How does a binder grip a helical surface where small hydrophobic side chains lie among amides and charges? Covering the former removes them from water, but burying the latter is costly unless they find new partners. That was the problem posed to a nanobody by a DUF982 domain-containing protein from the Rhizobium/Agrobacterium group. All structures and binding effects here were computed, not measured.

The target sequence was: MEEKMHDRRITPSVPWRTPVYVRIGHGASEAINDAHEALHYLNVRWPTERGKKYTLACVTCANAVERRESAEVAREAFIAAAIEALILA

The starting nanobody was: EVQLLESGGGEVQPGGSLRLSCAASGFTFSKSVMSWYRQAPGKQREWVSTITDDGGTGYAESVKGRFTISRDNAKNTLYLQMSSLRAEDTAVYYCAKPQFRGGRYLGGSYQYWGQGTLVTVKP

Modelled complex:
Amino acid sequence: MEEKMHDRRITPSVPWRTPVYVRIGHGASEAINDAHEALHYLNVRWPTERGKKYTLACVTCANAVERRESAEVAREAFIAAAIEALILA
Amino acid sequence: EVQLLESGGGEVQPGGSLRLSCAASGFTFSKSVMSWYRQAPGKQREWVSTITDDGGTGYAESVKGRFTISRDNAKNTLYLQMSSLRAEDTAVYYCAKPQFRGGRYLGGSYQYWGQGTLVTVKP
Repeated sequence: MEEKMHDRRITPSVPWRTPVYVRIGHGASEAINDAHEALHYLNVRWPTERGKKYTLACVTCANAVERRESAEVAREAFIAAAIEALILA
Repeated sequence: EVQLLESGGGEVQPGGSLRLSCAASGFTFSKSVMSWYRQAPGKQREWVSTITDDGGTGYAESVKGRFTISRDNAKNTLYLQMSSLRAEDTAVYYCAKPQFRGGRYLGGSYQYWGQGTLVTVKP
């Protein structure tokens, strides 16, 4: 059994209580488990047409990764962006 | 050249209110996302609030319900209305403009920053 101090070295340190599932096109849905994965998805995988919620999610997720904000605030912002982009599964 | 100049800081009693302003130039303000950050002595800089160009807002949990971000695109000015101020709100407050390259957000280290305005909430 791993000690609690062991878990604190994982960055981003706090997984979301519930994953957010996204799907691009006809592929399988993907589970996004924390702000670090979300930021990667926003920067690398996001659809070409990017609305205003996309920008807010980028800033908010980056702040959660940099530990300047709570992980759940980033989750809410990511969901809003996914709805805007029509990729929320 | 992007320039951001904060003002409106000062001393205030607990429970008091202040409004911060950030005068922006060197970019199309009306089409930009804008943010407030703060840095208390001995702490890392933390995010406070962000507003999109269409008025969507996000707040740090610690300020939600007490602070209101707003913008006036005709005046190229960003605002932060602070209410119910507490000692832990004492900090230098910074206006920030996020930076994107090729549609990719570059992260907090690459934002444009103002010089900051000090808010002191007396004990």

Numbering ran sequentially along each chain, without an antibody scheme. The nanobody's CDR2 loop lay against target K52 and L56, its framework met target N63, and CDR3 reached across target V59 to E66. Each candidate was made from the best design so far, the parent, and compared with it.

The first candidate carried T52E/G103F. Binder T52 had rested on target K52, while the G103 backbone hydrogen-bonded to target R50 and Y54. Predicted binding was weaker, and no reliable pose emerged. The loop may have needed glycine's flexibility, though either substitution could have been responsible.

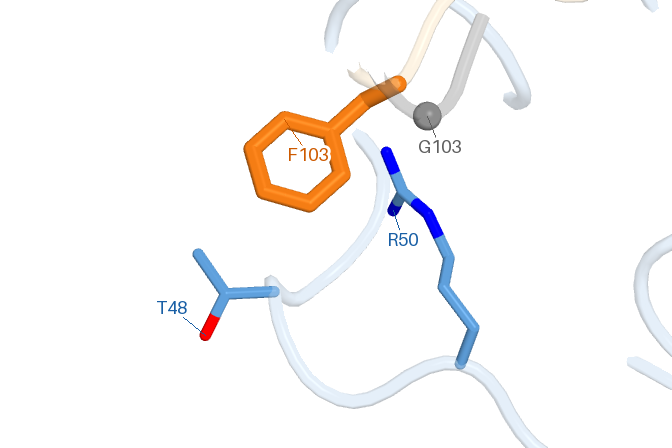
G103F is shown near target T48 and R50, with the old residue gray, the new orange and the target's residues blue. Only one of the repeated predictions is pictured each time, with dashes for its possible hydrogen bonds; the text goes by what most predictions agree on, which may be fewer bonds.

D54E/G108R lengthened an acid touching target K52 and replaced a glycine whose backbone bonded to target E66. This candidate ranked lower. Without a trustworthy pose, repulsion between the new arginine and target R68 remained a guess.

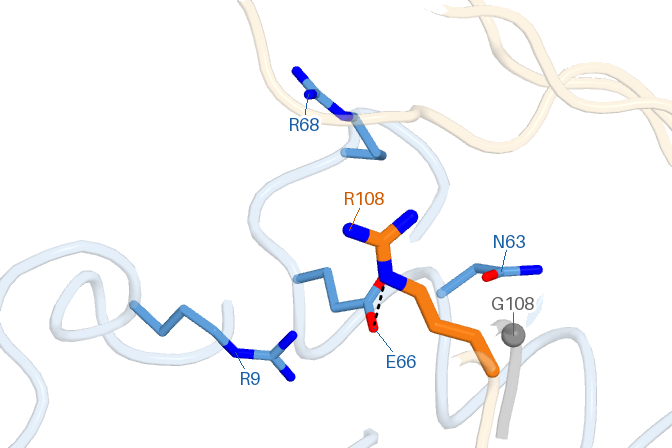
G108R is shown with target R9, N63, E66 and R68.

D54N/R104L neutralized side chains that had lain against target K52 and N43, respectively. Predicted binding weakened. Lost charge might have mattered, but the complex was too uncertain to interpret.

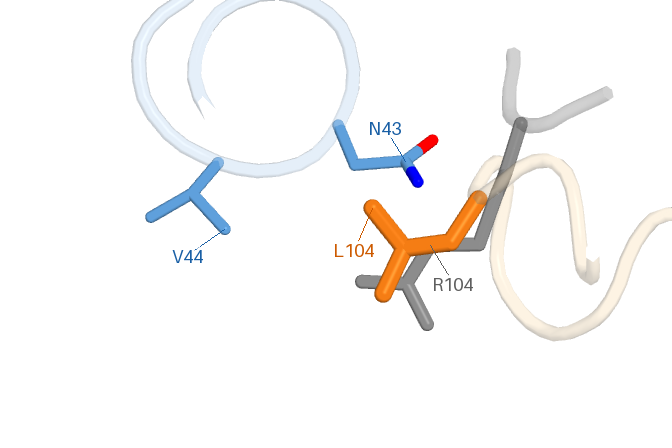
R104L appears beside target N43 and V44.

P98L/G108N changed the proline on target V59 and the glycine bonded to target E66. It ranked higher and became the parent. L98 still covered target V59, and N108 hydrogen-bonded to target N63 and E66, although binder Y105 lost its backbone bond to target N43. An amide can both donate and accept hydrogen bonds, which probably suited this polar patch, but leucine may also have contributed.

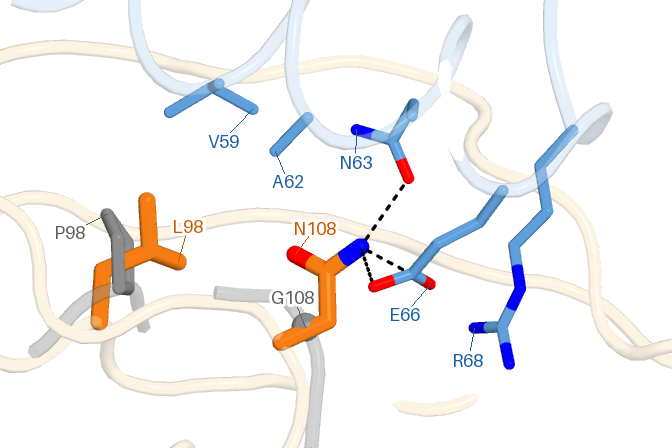
P98L/G108N is shown with target V59, N63 and E66.

In G56V/Y105F, the glycine had only grazed target K52 and L56, and the tyrosine had covered target C58, V59 and A62. Predicted binding was stronger, and both substitutions were carried forward. V56 now packed against target K52 and L56, F105 stayed on target V59 and A62, and binder K64 gained a salt bridge to target E76. Better hydrophobic coverage from either substitution was a plausible reason.

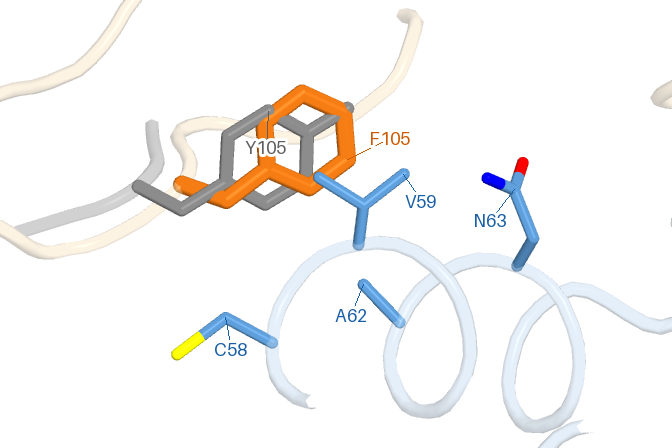
Y105F is overlaid beside target C58, V59, A62 and N63.

R104S/N108H altered the arginine on target N43 and the asparagine linking target N63 and E66. The ranking hardly moved, so the parent stayed. S104 hydrogen-bonded to target N43, while H108 bonded to target R68 and, through its backbone, target E66. One set of polar contacts had apparently replaced another.

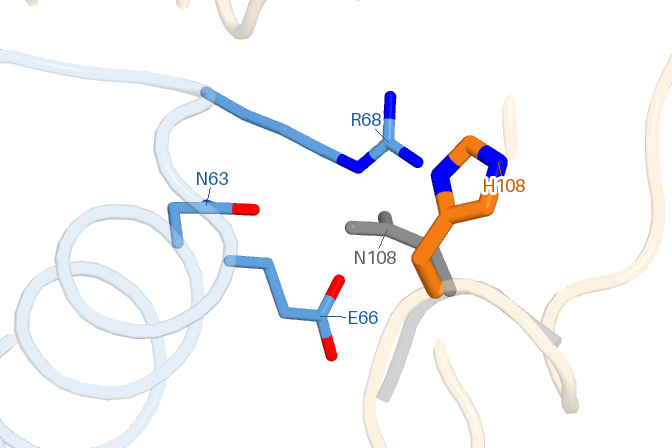
N108H appears among target N63, E66 and R68.

D54A/T57A trimmed the aspartate on target K52 and a threonine that brushed target L56. Predicted binding was far weaker. A54 made no lasting contact, A57 remained marginal, and binder N108 lost its bond to target N63. Removing an acid beside a lysine may have hurt, as may losing threonine's support for the loop.

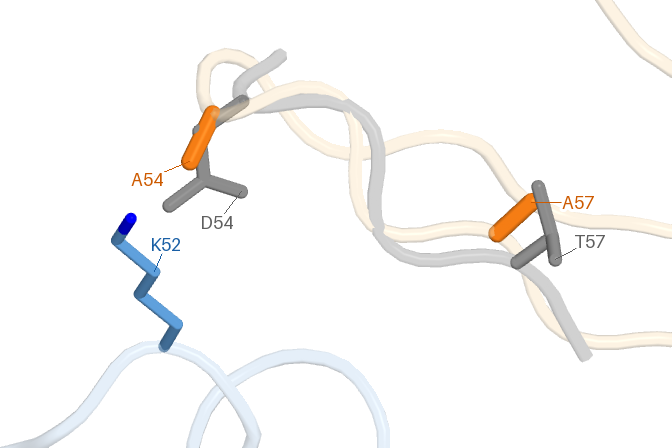
D54A/T57A is shown with target K52.

D54Q/V56E changed both that aspartate and the valine on target K52 and L56. It ranked about level with the parent and was not adopted. Q54 still touched target K52, while E56 kept valine's packing partners and formed salt bridges to target K52 and K53. The new acid perhaps compensated for the old, and exposed salt bridges often add little because water competes for the charges.

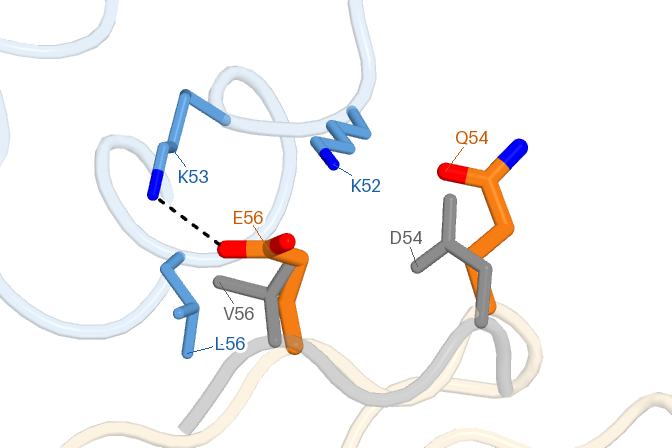
D54Q/V56E appears with target K52, K53 and L56.

G58M/F105D replaced a glycine at the edge of target L56 and the ring covering target V59 and A62. The candidate ranked far lower and could not be placed reliably. Charge on a hydrophobic patch was one likely penalty, and crowding by methionine another.

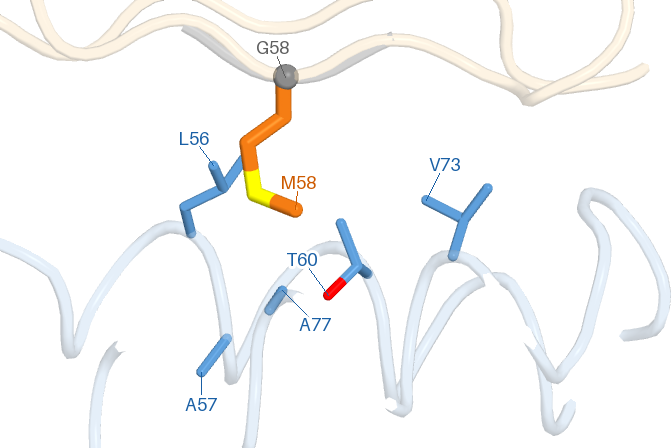
G58M is laid onto the parent's pose near target L56, T60 and V73.

With R104I/G107S, the old residues had rested on target N43 and skimmed target E66, respectively. Predicted binding became much weaker. I104 still met target N43, and S107 only brushed target L39, A62, V65 and E66. Framework contacts with target R68 and V73 disappeared, but the local contacts did not explain so large a drop.

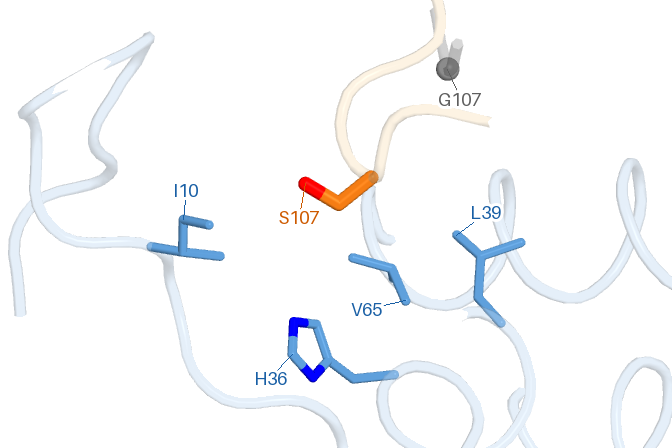
G107S is overlaid near target I10, H36, L39 and V65.

L98F/F105D changed two residues on target V59, the second also touching target A62. It ranked far lower. The binder shifted, with F98 meeting target M5 and V59 and D105 left grazing target N43. Aspartate probably favored water over the hydrophobic patch, although its effect was not isolated.

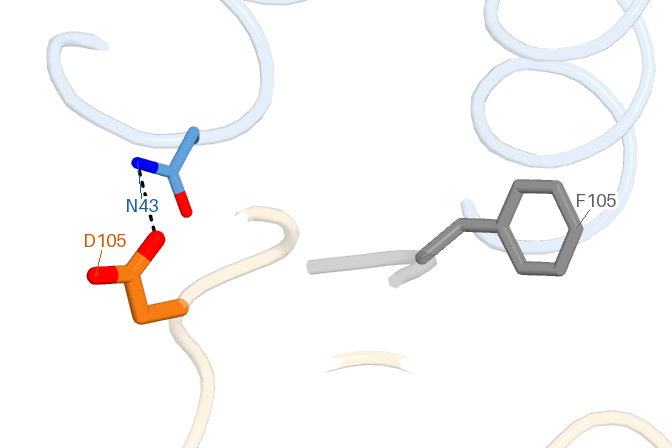
F105D is overlaid beside target N43.

In Y59I/F100Y, the tyrosine had scarcely reached target V73, whereas the phenylalanine lay on target T55 and V59. Weaker predicted binding followed. I59 stayed peripheral, and Y100 exchanged that packing for a hydrogen bond to target R50, possibly a poor trade. Binder K64 also lost its salt bridge.

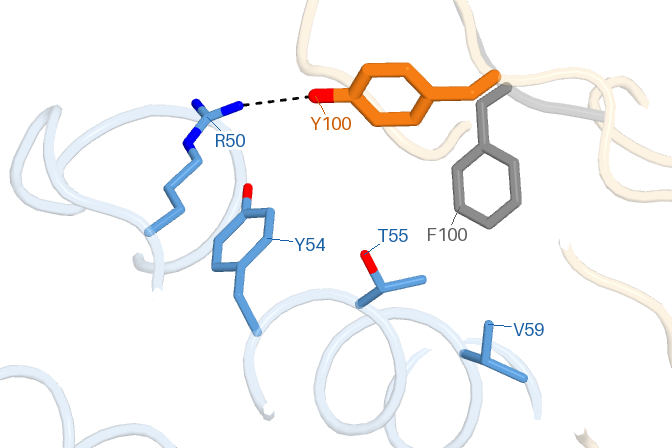
F100Y is shown with target R50, Y54, T55 and V59.

L106Y/G107M enlarged a leucine with no regular partner and the glycine near target E66. This pair ranked lower. Y106 remained free, while M107 reached target H36, L39 and V65. Binder Q44 and R45 let go of target R68, suggesting that the added bulk disturbed the framework's seating.

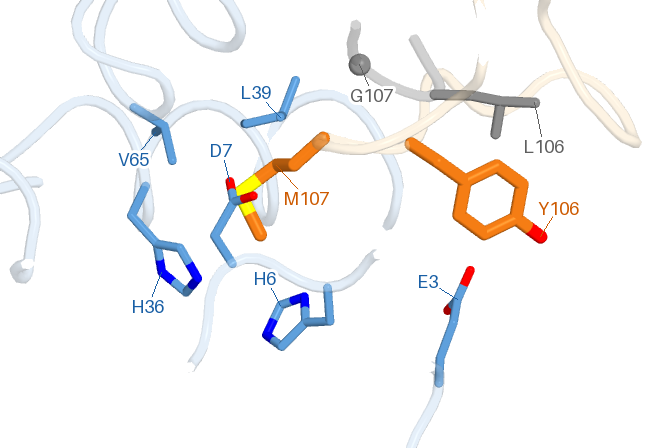
L106Y/G107M is overlaid near target H36, L39 and V65.

G58A/F105L changed the glycine bordering target L56 and the ring on target V59 and A62. Binding was predicted to be far weaker. A58 met target L56 and L105 met target C58 and V59, but the binder moved, and its Q44 lost hold of target E66 and R68. Either leucine could not replace a flat ring, it seemed, or binder position 58 had no room for a methyl group.

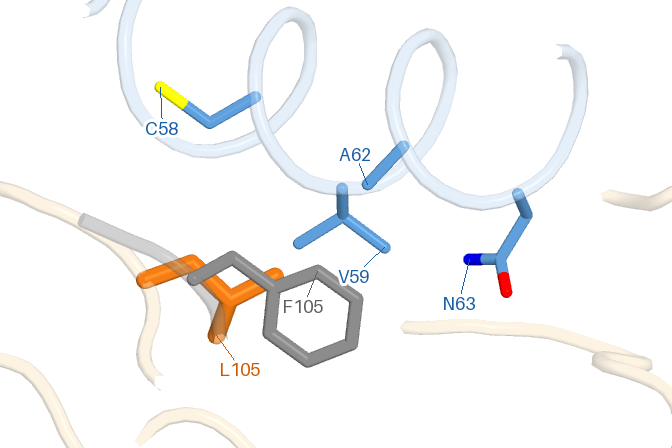
F105L appears with target C58, V59, A62 and N63.

R101I/L106V replaced two residues that had no persistent target contact. It ranked lower. Neither replacement engaged the target, and binder N108 even gained contact with target E66, so the interface offered no explanation.

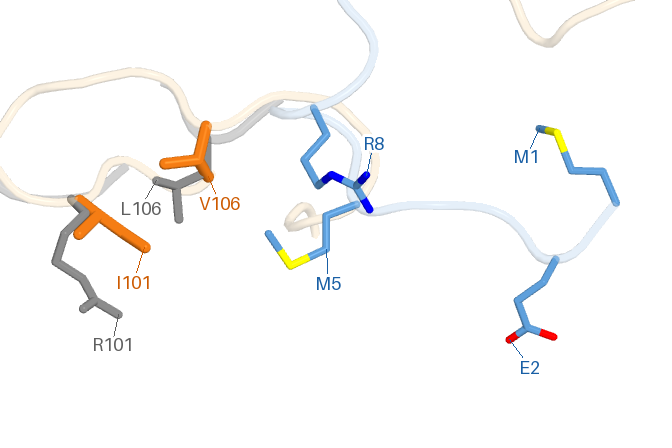
R101I/L106V is shown with target M1, E2, M5 and R8.

V56G/N108G restored glycines in place of the valine on target K52 and L56 and the asparagine bonded to target N63 and E66. The candidate ranked much lower. G56 hardly reached valine's partners, and G108 offered only a backbone bond to target E66. At least one of the removed side chains therefore appeared important.

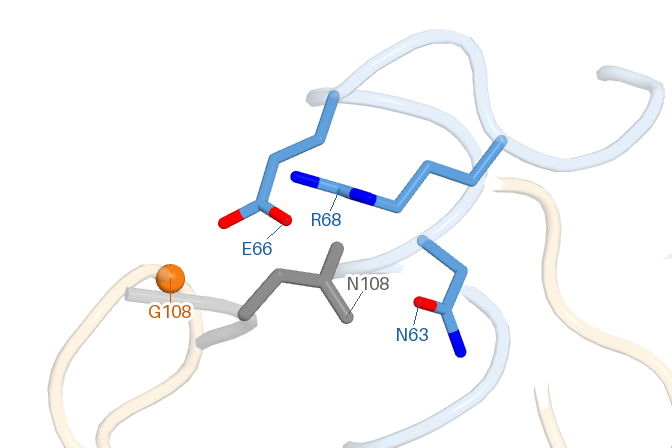
N108G appears beside target N63, E66 and R68.

Y110S/Q111T shortened two CDR3 residues, neither in steady contact with the target. Predicted binding was stronger, and the pair was kept. The new residues also stayed clear, while binder N108 gained packing against target E66. An indirect effect on loop shape was possible, but the contacts did not establish a cause.

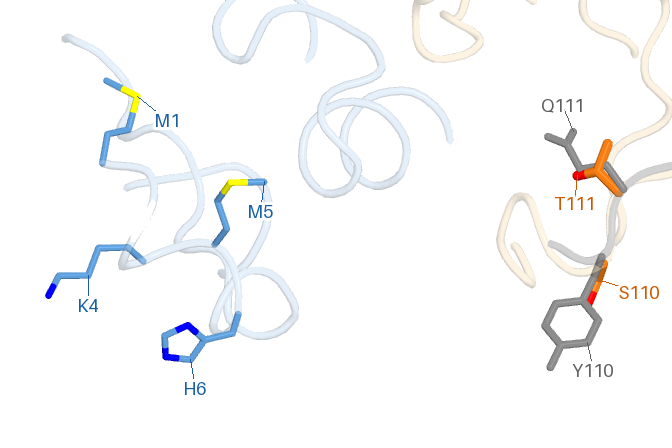
Y110S/Q111T is shown with target M1, K4, M5 and H6.

That candidate was the best overall. Carrying G56V/P98L/Y105F/G108N/Y110S/Q111T, it ranked far higher than the start and had a confidently modelled interface.

Its sequence was: EVQLLESGGGEVQPGGSLRLSCAASGFTFSKSVMSWYRQAPGKQREWVSTITDDGVTGYAESVKGRFTISRDNAKNTLYLQMSSLRAEDTAVYYCAKLQFRGGRFLGNSSTYWGQGTLVTVKP

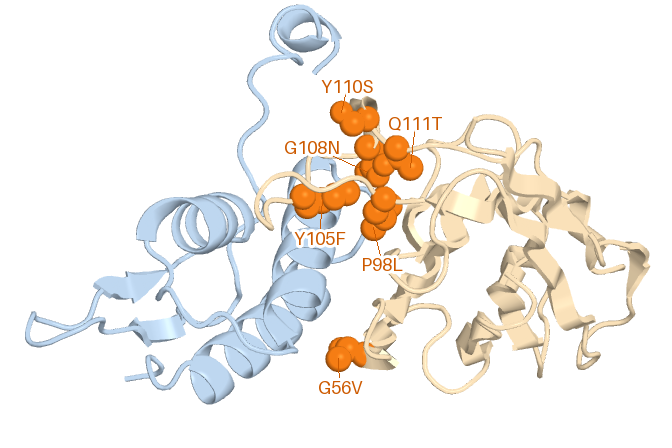
The final complex shows the target in pale blue and the binder in pale orange, with substituted side chains as orange spheres.

What, then, did this target want? The predictions favored a hydrophobic center, with binder L98, F100 and F105 around target V59 and the rings extending to target T55 and A62. Beside it, they favored a hydrogen-bonding side chain at binder 108, such as asparagine facing target N63 and E66. In CDR2, they favored a side chain at 56 that reached target K52 and L56, apparently with an acid at binder 54 or 56. Framework Y37, Q44, R45, W47 and K64 supported the interface from target T60 to E76, and smaller polar residues suited binder 110 and 111.

The changes to avoid, as far as paired substitutions could show, were aspartate or leucine at binder 105, aliphatic residues at 104, tyrosine at 100, uncompensated loss of the acid at 54, and larger residues at glycines 58, 103 and 107. New contacts did not raise predicted binding when the central packing or the framework's grip was given up to make them.